User: The target is ADP-ribosyl-(dinitrogen reductase) hydrolase from Pseudomonadota.

Target sequence: MALVISTKIMAKLKDKHCVTKTEVLQCFSNINGEFLIDSREEHQTDPPSQWFIAETDQGRKLKVVFVFKDGDFFLKTAYPANSTEISIYKNKAQ

Starting nanobody, numbered sequentially along the chain: EVQLVESGGGVVQPGGSLRLSCAASGFTFISYNMYWYRQAAGIERELIASISRGGLKIYVDSVKGRFTISRDNSENTMYLQMNSLRAEDTGLYYCAAPDLNARTGEPTTYWGQGTLVTVSS

Structure prediction before any mutation:
């Protein structure tokens, strides 16, 4: 499986969220729970967006949103998770 | 003390293969995510493959389908099988493990010394 990040998404991670590709890969390695389907109406896609929360190796908690397509993870966004998102993930996926 | 020792680098023609090994000691290997990084001359070290403690393997797009990461928990060893090598794969290859005791601004990764891979005709 590969992590695929478009040029546009890489720029957004860097400029808007201050998140690196390395941090996103670490989050995939550190996952402790399931992927959740993003059921919000404005984010419904085919294939659907999925998300999780995990820590980087330095303990930074990120929400990672991706689409799984053709055997690969296509990143949509990643950013520091807020307390509400952390609580939802803990209750539904852990 | 944590030690990571890479081996298996060398000189190979384009299209060739190499298998890198990373012998690990000083920590409970089976409980750790493990990484391969590479560094070409004049650029930043980049993460190219990861294998989680649960065995999930993730690659950067540029190596997917050509490189395979694996681990043997009974031997405390991680591997990188590199096939269909290209000139742009030339660089110093490092294995890495997270520093579980680092919490504030300290380096979070233990590094090996690296093994050199040179792909040239």
């Amino acid at each position: 499986m590969a992590l695929v990040i478009s040029t546009k998404i890489m720029a957004k991670l860097k400029d808007k969220h201050c998140v690196t590709k390395t941090e996103v890969l670490q989050c995939f390695s550190n996952i402790n729970g399931e992927f959740l389907i993003d059921s919000r109406e404005e984010h419904q896609t085919d294939p659907p967006s999925q998300w999780f929360i995990a820590e980087t190796d330095q303990g930074r908690k990120l929400k990672v949103v991706f689409v799984f397509k053709d055997g690969d993870f296509f990143l949509k966004t990643a950013y520091p998770a807020n307390s509400t998102e952390i609580s939802i993930y803990k209750n539904k996926a852990q | 003390e944590v030690q990571l020792v890479e081996s298996g680098g060398g000189v190979v023609q384009p299209g060739g293969s190499l298998r890198l090994s990373c012998a690990a000691s000083g920590f409970t290997f089976i409980s750790y995510n493990m990484y391969w990084y590479r560094q070409a001359a004049g650029i930043e070290r980049e993460l190219i493959a990861s294998i989680s403690r649960g065995g999930l393997k993730i690659y950067v797009d540029s190596v997917k389908g050509r490189f395979t990461i694996s681990r043997d928990n009974s031997e405390n060893t991680m591997y990188l099988q590199m096939n269909s090598l290209r000139a742009e794969d030339t660089g110093l290859y490092y294995c890495a493990a997270p520093d579980l005791n680092a919490r504030t601004g300290e380096p979070t990764t233990y590094w090996g010394q690296g093994t050199l891979v040179t792909v040239s005709s």

Reply: All structures and binding effects discussed here are predicted by computation rather than measured in a laboratory.

User: Would arginine in place of the binder's Leu100 help or hurt the interaction with the target?

Reply: It is predicted to help greatly, and this variant becomes the reference, the design that new substitutions are made on and compared with. Leucine at this CDR3 position has no steady partner, whereas arginine forms a salt bridge with the target's Glu55. The binder's Val60 also comes to rest against target Lys21. The new charge pair probably accounts for much of the gain.

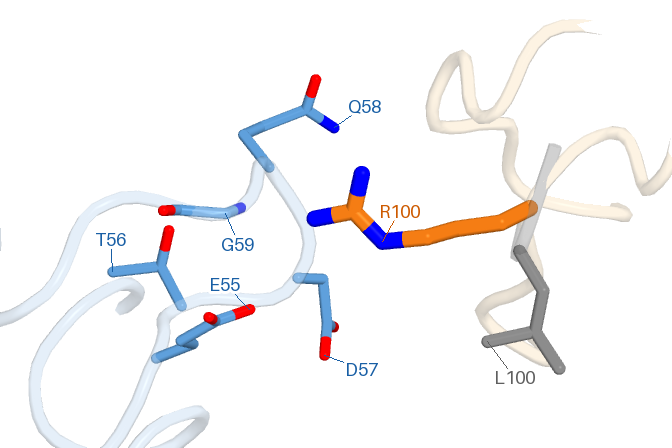
Arginine (orange) in place of binder Leu100 (gray), with target residues Glu55 through Gly59 in blue. Only one of the repeated predictions is pictured each time, with dashes for its possible hydrogen bonds; the discussion ignores those that don't recur across predictions.

User: Could arginine in place of Pro98, also in CDR3, give the binder a tighter hold?

Reply: No, the predicted hold is far looser, so proline stays. Proline lies against the target's Asp57, while the arginine variant cannot be placed on the target with confidence. An acidic neighbor might seem to invite arginine, but the long side chain may not fit here.

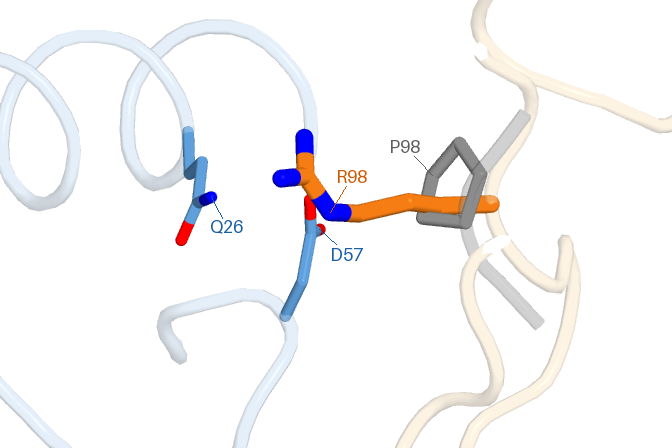
Arginine in place of binder Pro98, laid onto the reference pose near target Gln26 and Asp57.

User: Is histidine in place of the binder's Ile58 predicted to improve on the reference?

Reply: No, it is a large step backward. In CDR2, Ile58 nestles against a hydrophobic patch formed by the target's Leu25, Phe28 and Phe73. With histidine, no reliable bound arrangement emerges. A polar ring is probably a poor match for that greasy surface.

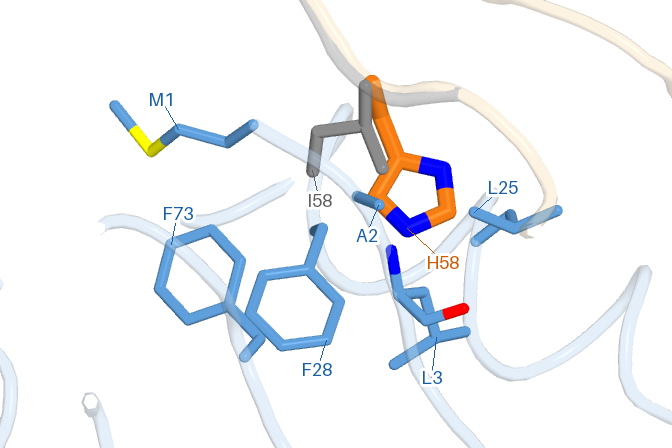
Histidine in place of binder Ile58, overlaid on the reference pose with target residues including Leu25, Phe28 and Phe73.

User: Explain whether serine in place of the binder's Arg100 gains or loses affinity.

Reply: It loses predicted affinity, and arginine is kept. The salt bridge to target Glu55 disappears, and the short, neutral serine finds no lasting contact of its own. This supports the idea that arginine contributes reach and charge, beyond simply removing leucine.

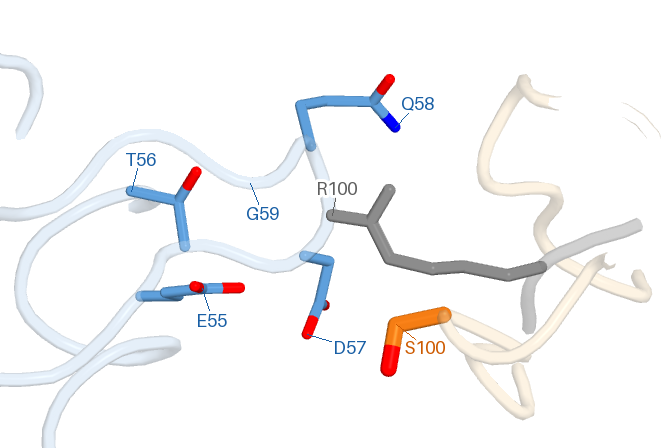
Serine in place of binder Arg100, beside target residues Glu55 through Gly59.

User: Would alanine in place of the binder's Arg53 help or hurt?

Reply: It is predicted to hurt, so Arg53 remains. Neither side chain at this CDR2 position touches the target consistently, which leaves the loss unexplained by contacts. A longer-range electrostatic effect or an influence on loop shape is possible.

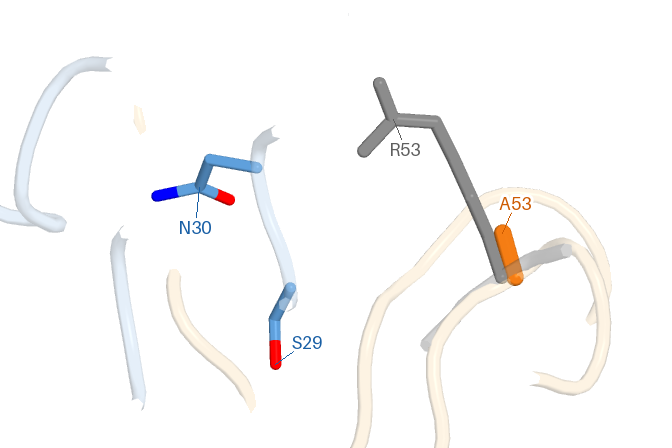
Alanine in place of binder Arg53, with target Ser29 and Asn30.

User: Could histidine in place of Asn33 tighten the binder's hold?

Reply: No, the modelled hold is looser. Asn33, in CDR1, rests against target Ser29 and hydrogen-bonds to both that residue's backbone and target Asn30. Histidine preserves the packing and the Asn30 bond but gives up the backbone bond. The binder's Tyr35 and Ser52 also lose their packing against target Gln26 and Ser29, respectively, suggesting that the ring disturbs a close polar fit.

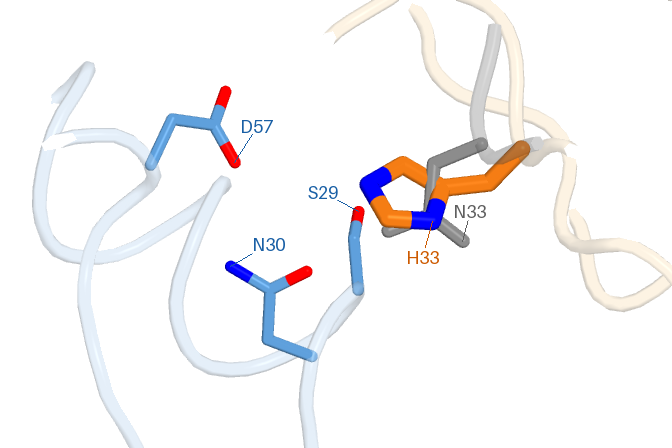
Histidine in place of binder Asn33, with target Ser29, Asn30 and Asp57.

User: Is tyrosine in place of the binder's Ile58 expected to be an improvement?

Reply: No, it is a major step backward. Isoleucine's fit against target Leu25, Phe28 and Phe73 gives way to an uncertain placement of the binder. Although the patch contains aromatic residues, both rings tried here fare badly, so it seems to suit a more compact, aliphatic partner.

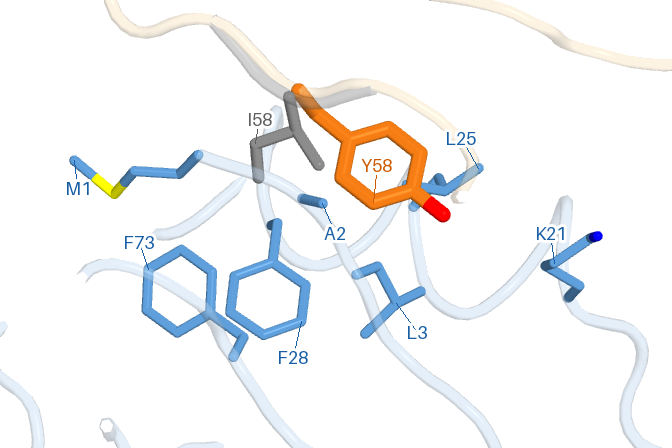
Tyrosine in place of binder Ile58, superimposed on the reference pose near target Leu25, Phe28 and Phe73.

User: Explain whether histidine in place of the binder's Pro98 gains or loses affinity.

Reply: It gains predicted affinity, and His98 joins Arg100 in the new reference. Like proline, histidine leans on target Asp57. Elsewhere, binder Tyr37 picks up contact with target Thr22, while the binder's Tyr35 and Pro107 lose their packing against target Gln26 and Gln58, respectively. These exchanges offer no clear explanation, though a modest polar ring may complement the aspartate better.

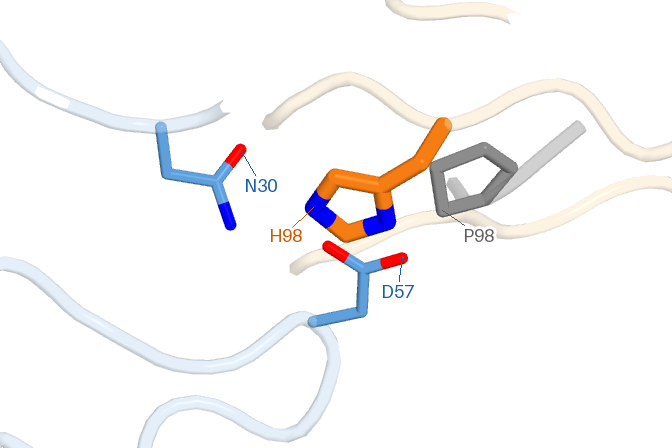
Histidine in place of binder Pro98, next to target Asn30 and Asp57.

User: Would histidine in place of the binder's Ser50 help or hurt the interaction?

Reply: It is predicted to hurt badly, and serine stays. This CDR2 serine only grazes target Ser29, yet the histidine variant has no dependable binding geometry. A lightly contacting residue may still occupy a space too tight for a ring.

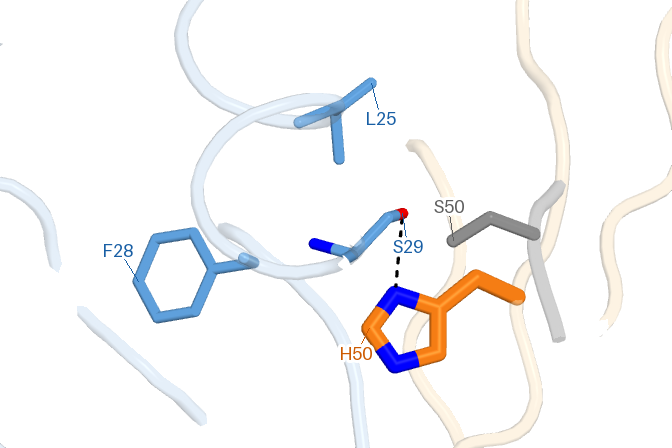
Histidine in place of binder Ser50, with target Leu25, Phe28 and Ser29.

User: Could tyrosine in place of His98 give the binder a tighter hold?

Reply: No, the computed hold is much looser. Tyrosine retains histidine's contact with target Asp57 and also reaches target Asn30, so the contacts alone do not explain the drop. Perhaps the larger ring crowds these polar groups or shields them from water without compensation.

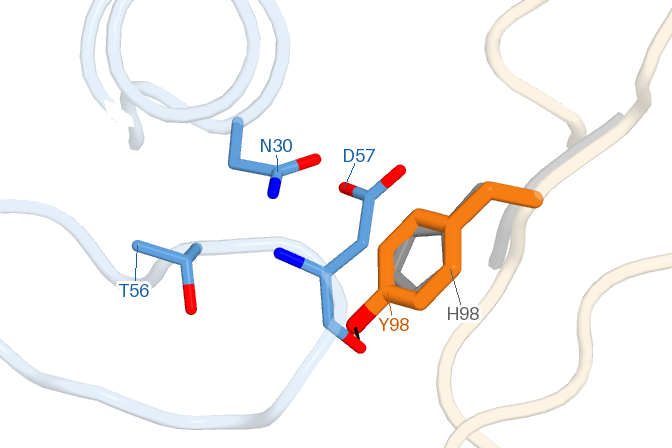
Tyrosine in place of binder His98, with target Asn30, Thr56 and Asp57.

User: Is valine in place of the binder's Leu56 predicted to improve on the reference?

Reply: No, it falls far behind. Leu56, in CDR2, lies against the target's Met1, and with valine the complex cannot be modelled confidently. Valine is also hydrophobic, but it is shorter and branches next to the backbone, which may cost reach or alter the loop.

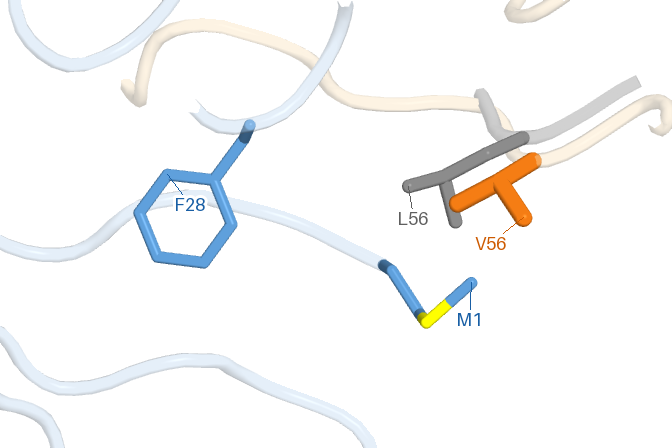
Valine in place of binder Leu56, near target Met1 and Phe28.

User: Explain whether isoleucine in place of the binder's Lys57 gains or loses affinity.

Reply: It gains affinity in the prediction, and the reference now carries Ile57 alongside His98 and Arg100. Both lysine and isoleucine merely brush target Met1. What changes is the packing of the CDR2 neighbors: binder Leu56 adds target Phe28, and binder Ile58 adds target Ala2 and Leu3. The benefit therefore looks indirect. Isoleucine favors an extended backbone and may settle this stretch against the target.

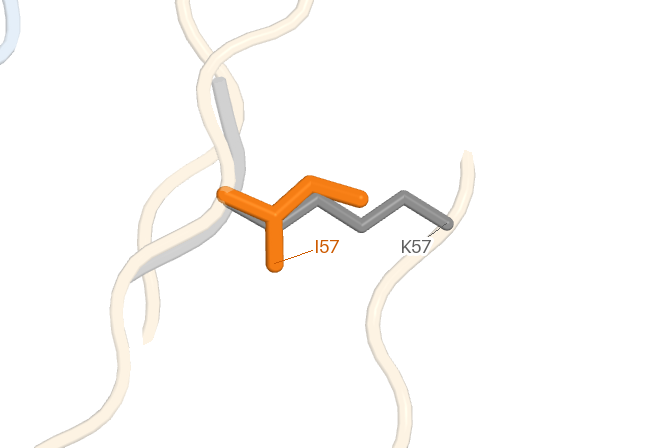
Isoleucine in place of binder Lys57, with no target residue near enough to be drawn.

User: Would valine in place of the binder's Ile58 help or hurt?

Reply: Neither, really: predicted binding is about the same, and Ile58 stays. Valine keeps target Leu3, Leu25 and Phe73 but lets go of Ala2 and Phe28, while binder Ser50 gains a hydrogen bond to target Ser29. A smaller aliphatic group apparently covers enough of the patch.

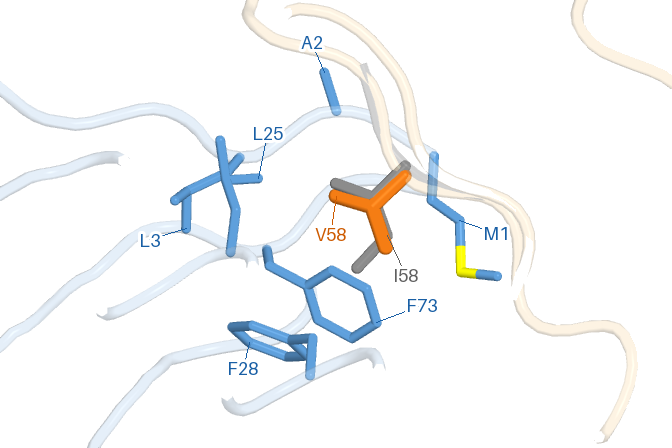
Valine in place of binder Ile58, among target Met1, Ala2, Leu3, Leu25, Phe28 and Phe73.

User: Could lysine in place of Arg53 strengthen the binder's hold?

Reply: No, the expected hold stays similar, and the reference is unchanged. Arginine now skims target Ser29, whereas lysine makes no steady contact. In the variant, binder Arg100 adds a hydrogen bond to the backbone of target Thr56. Taken with the alanine round, this suggests that a long, positive side chain is useful at position 53 despite little direct contact.

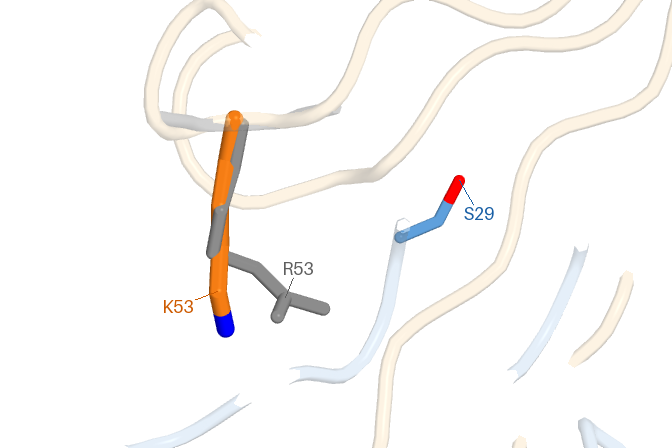
Lysine in place of binder Arg53, near target Ser29.

User: Is glutamine in place of the binder's Asn33 predicted to be an improvement?

Reply: No, it is a large step backward. Glutamine still touches target Ser29 and bonds to target Asn30 but, like histidine, misses the Ser29 backbone. The binder's Tyr35, Tyr37 and Leu56 also lose their packing against target Ser29, Thr22 and Phe28, respectively. A new hydrogen bond from binder Ser50 to target Ser29 does not make up the difference. The extra methylene probably pushes the amide out of register.

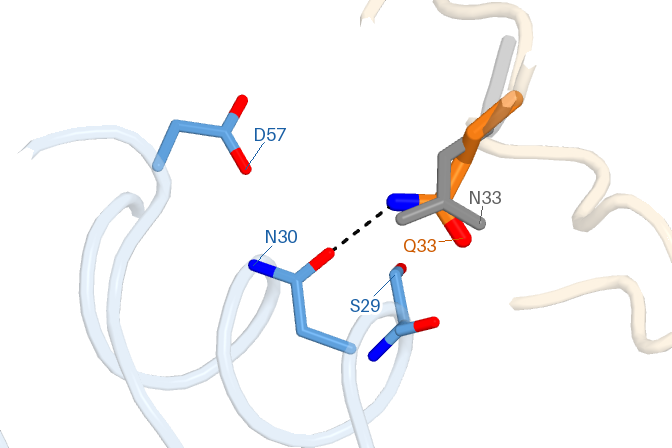
Glutamine in place of binder Asn33, with target Ser29, Asn30 and Asp57.

User: Explain whether arginine in place of the binder's His98 gains or loses affinity.

Reply: It loses a great deal of predicted affinity. Histidine sits against target Asp57, while arginine leaves the binder without a convincing placement, just as when it replaces proline. Arginine is favored at nearby position 100, so the value of a positive charge by this acidic stretch seems to depend on local geometry.

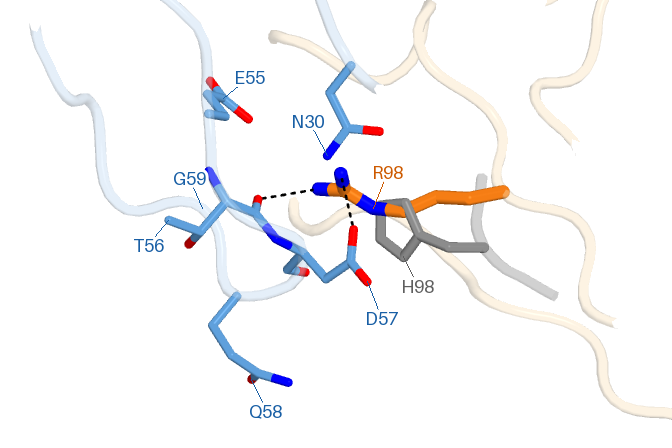
Arginine in place of binder His98, with target Asn30 and Glu55 through Gly59.

User: Would isoleucine in place of the binder's Leu56 help or hurt?

Reply: It is predicted to hurt, so leucine is retained. Leucine fits against target Met1 and Phe28, whereas isoleucine makes only glancing contact with those residues and target Ile31, although binder Ser50 gains a hydrogen bond to target Ser29. Since valine also loses, branching next to the backbone appears unsuitable here.

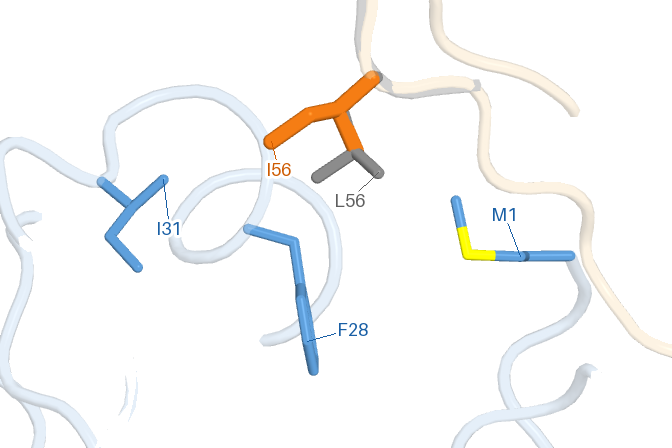
Isoleucine in place of binder Leu56, with target Met1, Phe28 and Ile31.

User: Could leucine in place of Ile58 give the binder a tighter hold?

Reply: No, the modelled hold stays similar, and isoleucine remains. Leucine keeps target Ala2, Leu25, Phe28 and Phe73 and trades Leu3 for Met1. This site seems to care more about aliphatic character than exact branching.

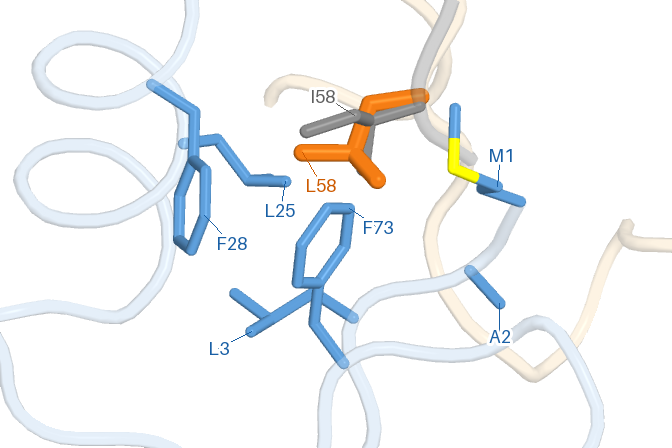
Leucine in place of binder Ile58, among target Met1, Ala2, Leu3, Leu25, Phe28 and Phe73.

User: Which design comes out best overall?

Reply: The one with isoleucine in place of Lys57, histidine in place of Pro98 and arginine in place of Leu100. It is predicted to bind far better than the starting nanobody, and its interface is modelled with confidence.

Its sequence: EVQLVESGGGVVQPGGSLRLSCAASGFTFISYNMYWYRQAAGIERELIASISRGGLIIYVDSVKGRFTISRDNSENTMYLQMNSLRAEDTGLYYCAAHDRNARTGEPTTYWGQGTLVTVSS

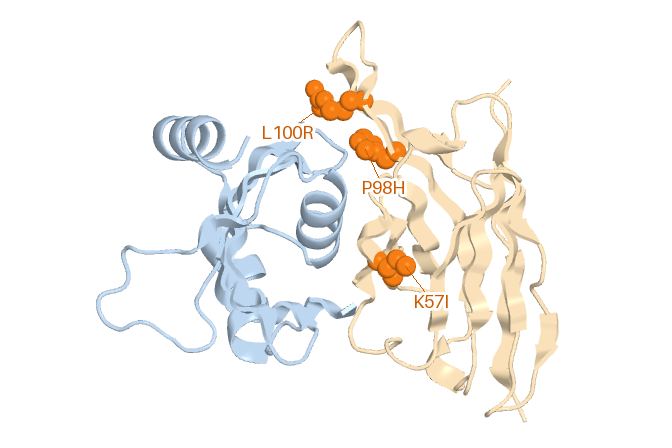
The whole final complex, with the target in pale blue, the binder in pale orange and the side chains that differ from the start as orange spheres.

User: What does this target want from a binder?

Reply: The predictions favor aliphatic packing from CDR2, flanked by closely fitted polar contacts. Binder position 58 takes isoleucine, leucine or valine against target Leu25, Phe73 and their neighbors. Position 56 prefers leucine against target Met1 and Phe28, and isoleucine at 57 appears to support both.

On the polar side, they favor asparagine at binder position 33 for the target's Ser29 backbone and Asn30, histidine at 98 against target Asp57, and arginine at 100 for the salt bridge to target Glu55. Arginine or lysine suits position 53.

Other modelled contacts are untested by substitution. Binder Tyr59 pairs backbone to backbone with target Met1 and Leu3, and binder Tyr35 hydrogen-bonds to target Asp57. From the binder's framework, Tyr37 bonds to target Gln26, Leu47 covers target Thr22 and Leu25, and Lys64 forms a salt bridge with target Asp72.

In the binder, the predictions disfavor histidine or tyrosine at 58, valine or isoleucine at 56, histidine at 50, histidine or glutamine at 33, arginine or tyrosine at 98, and giving up the long, positive side chain at 53 or 100.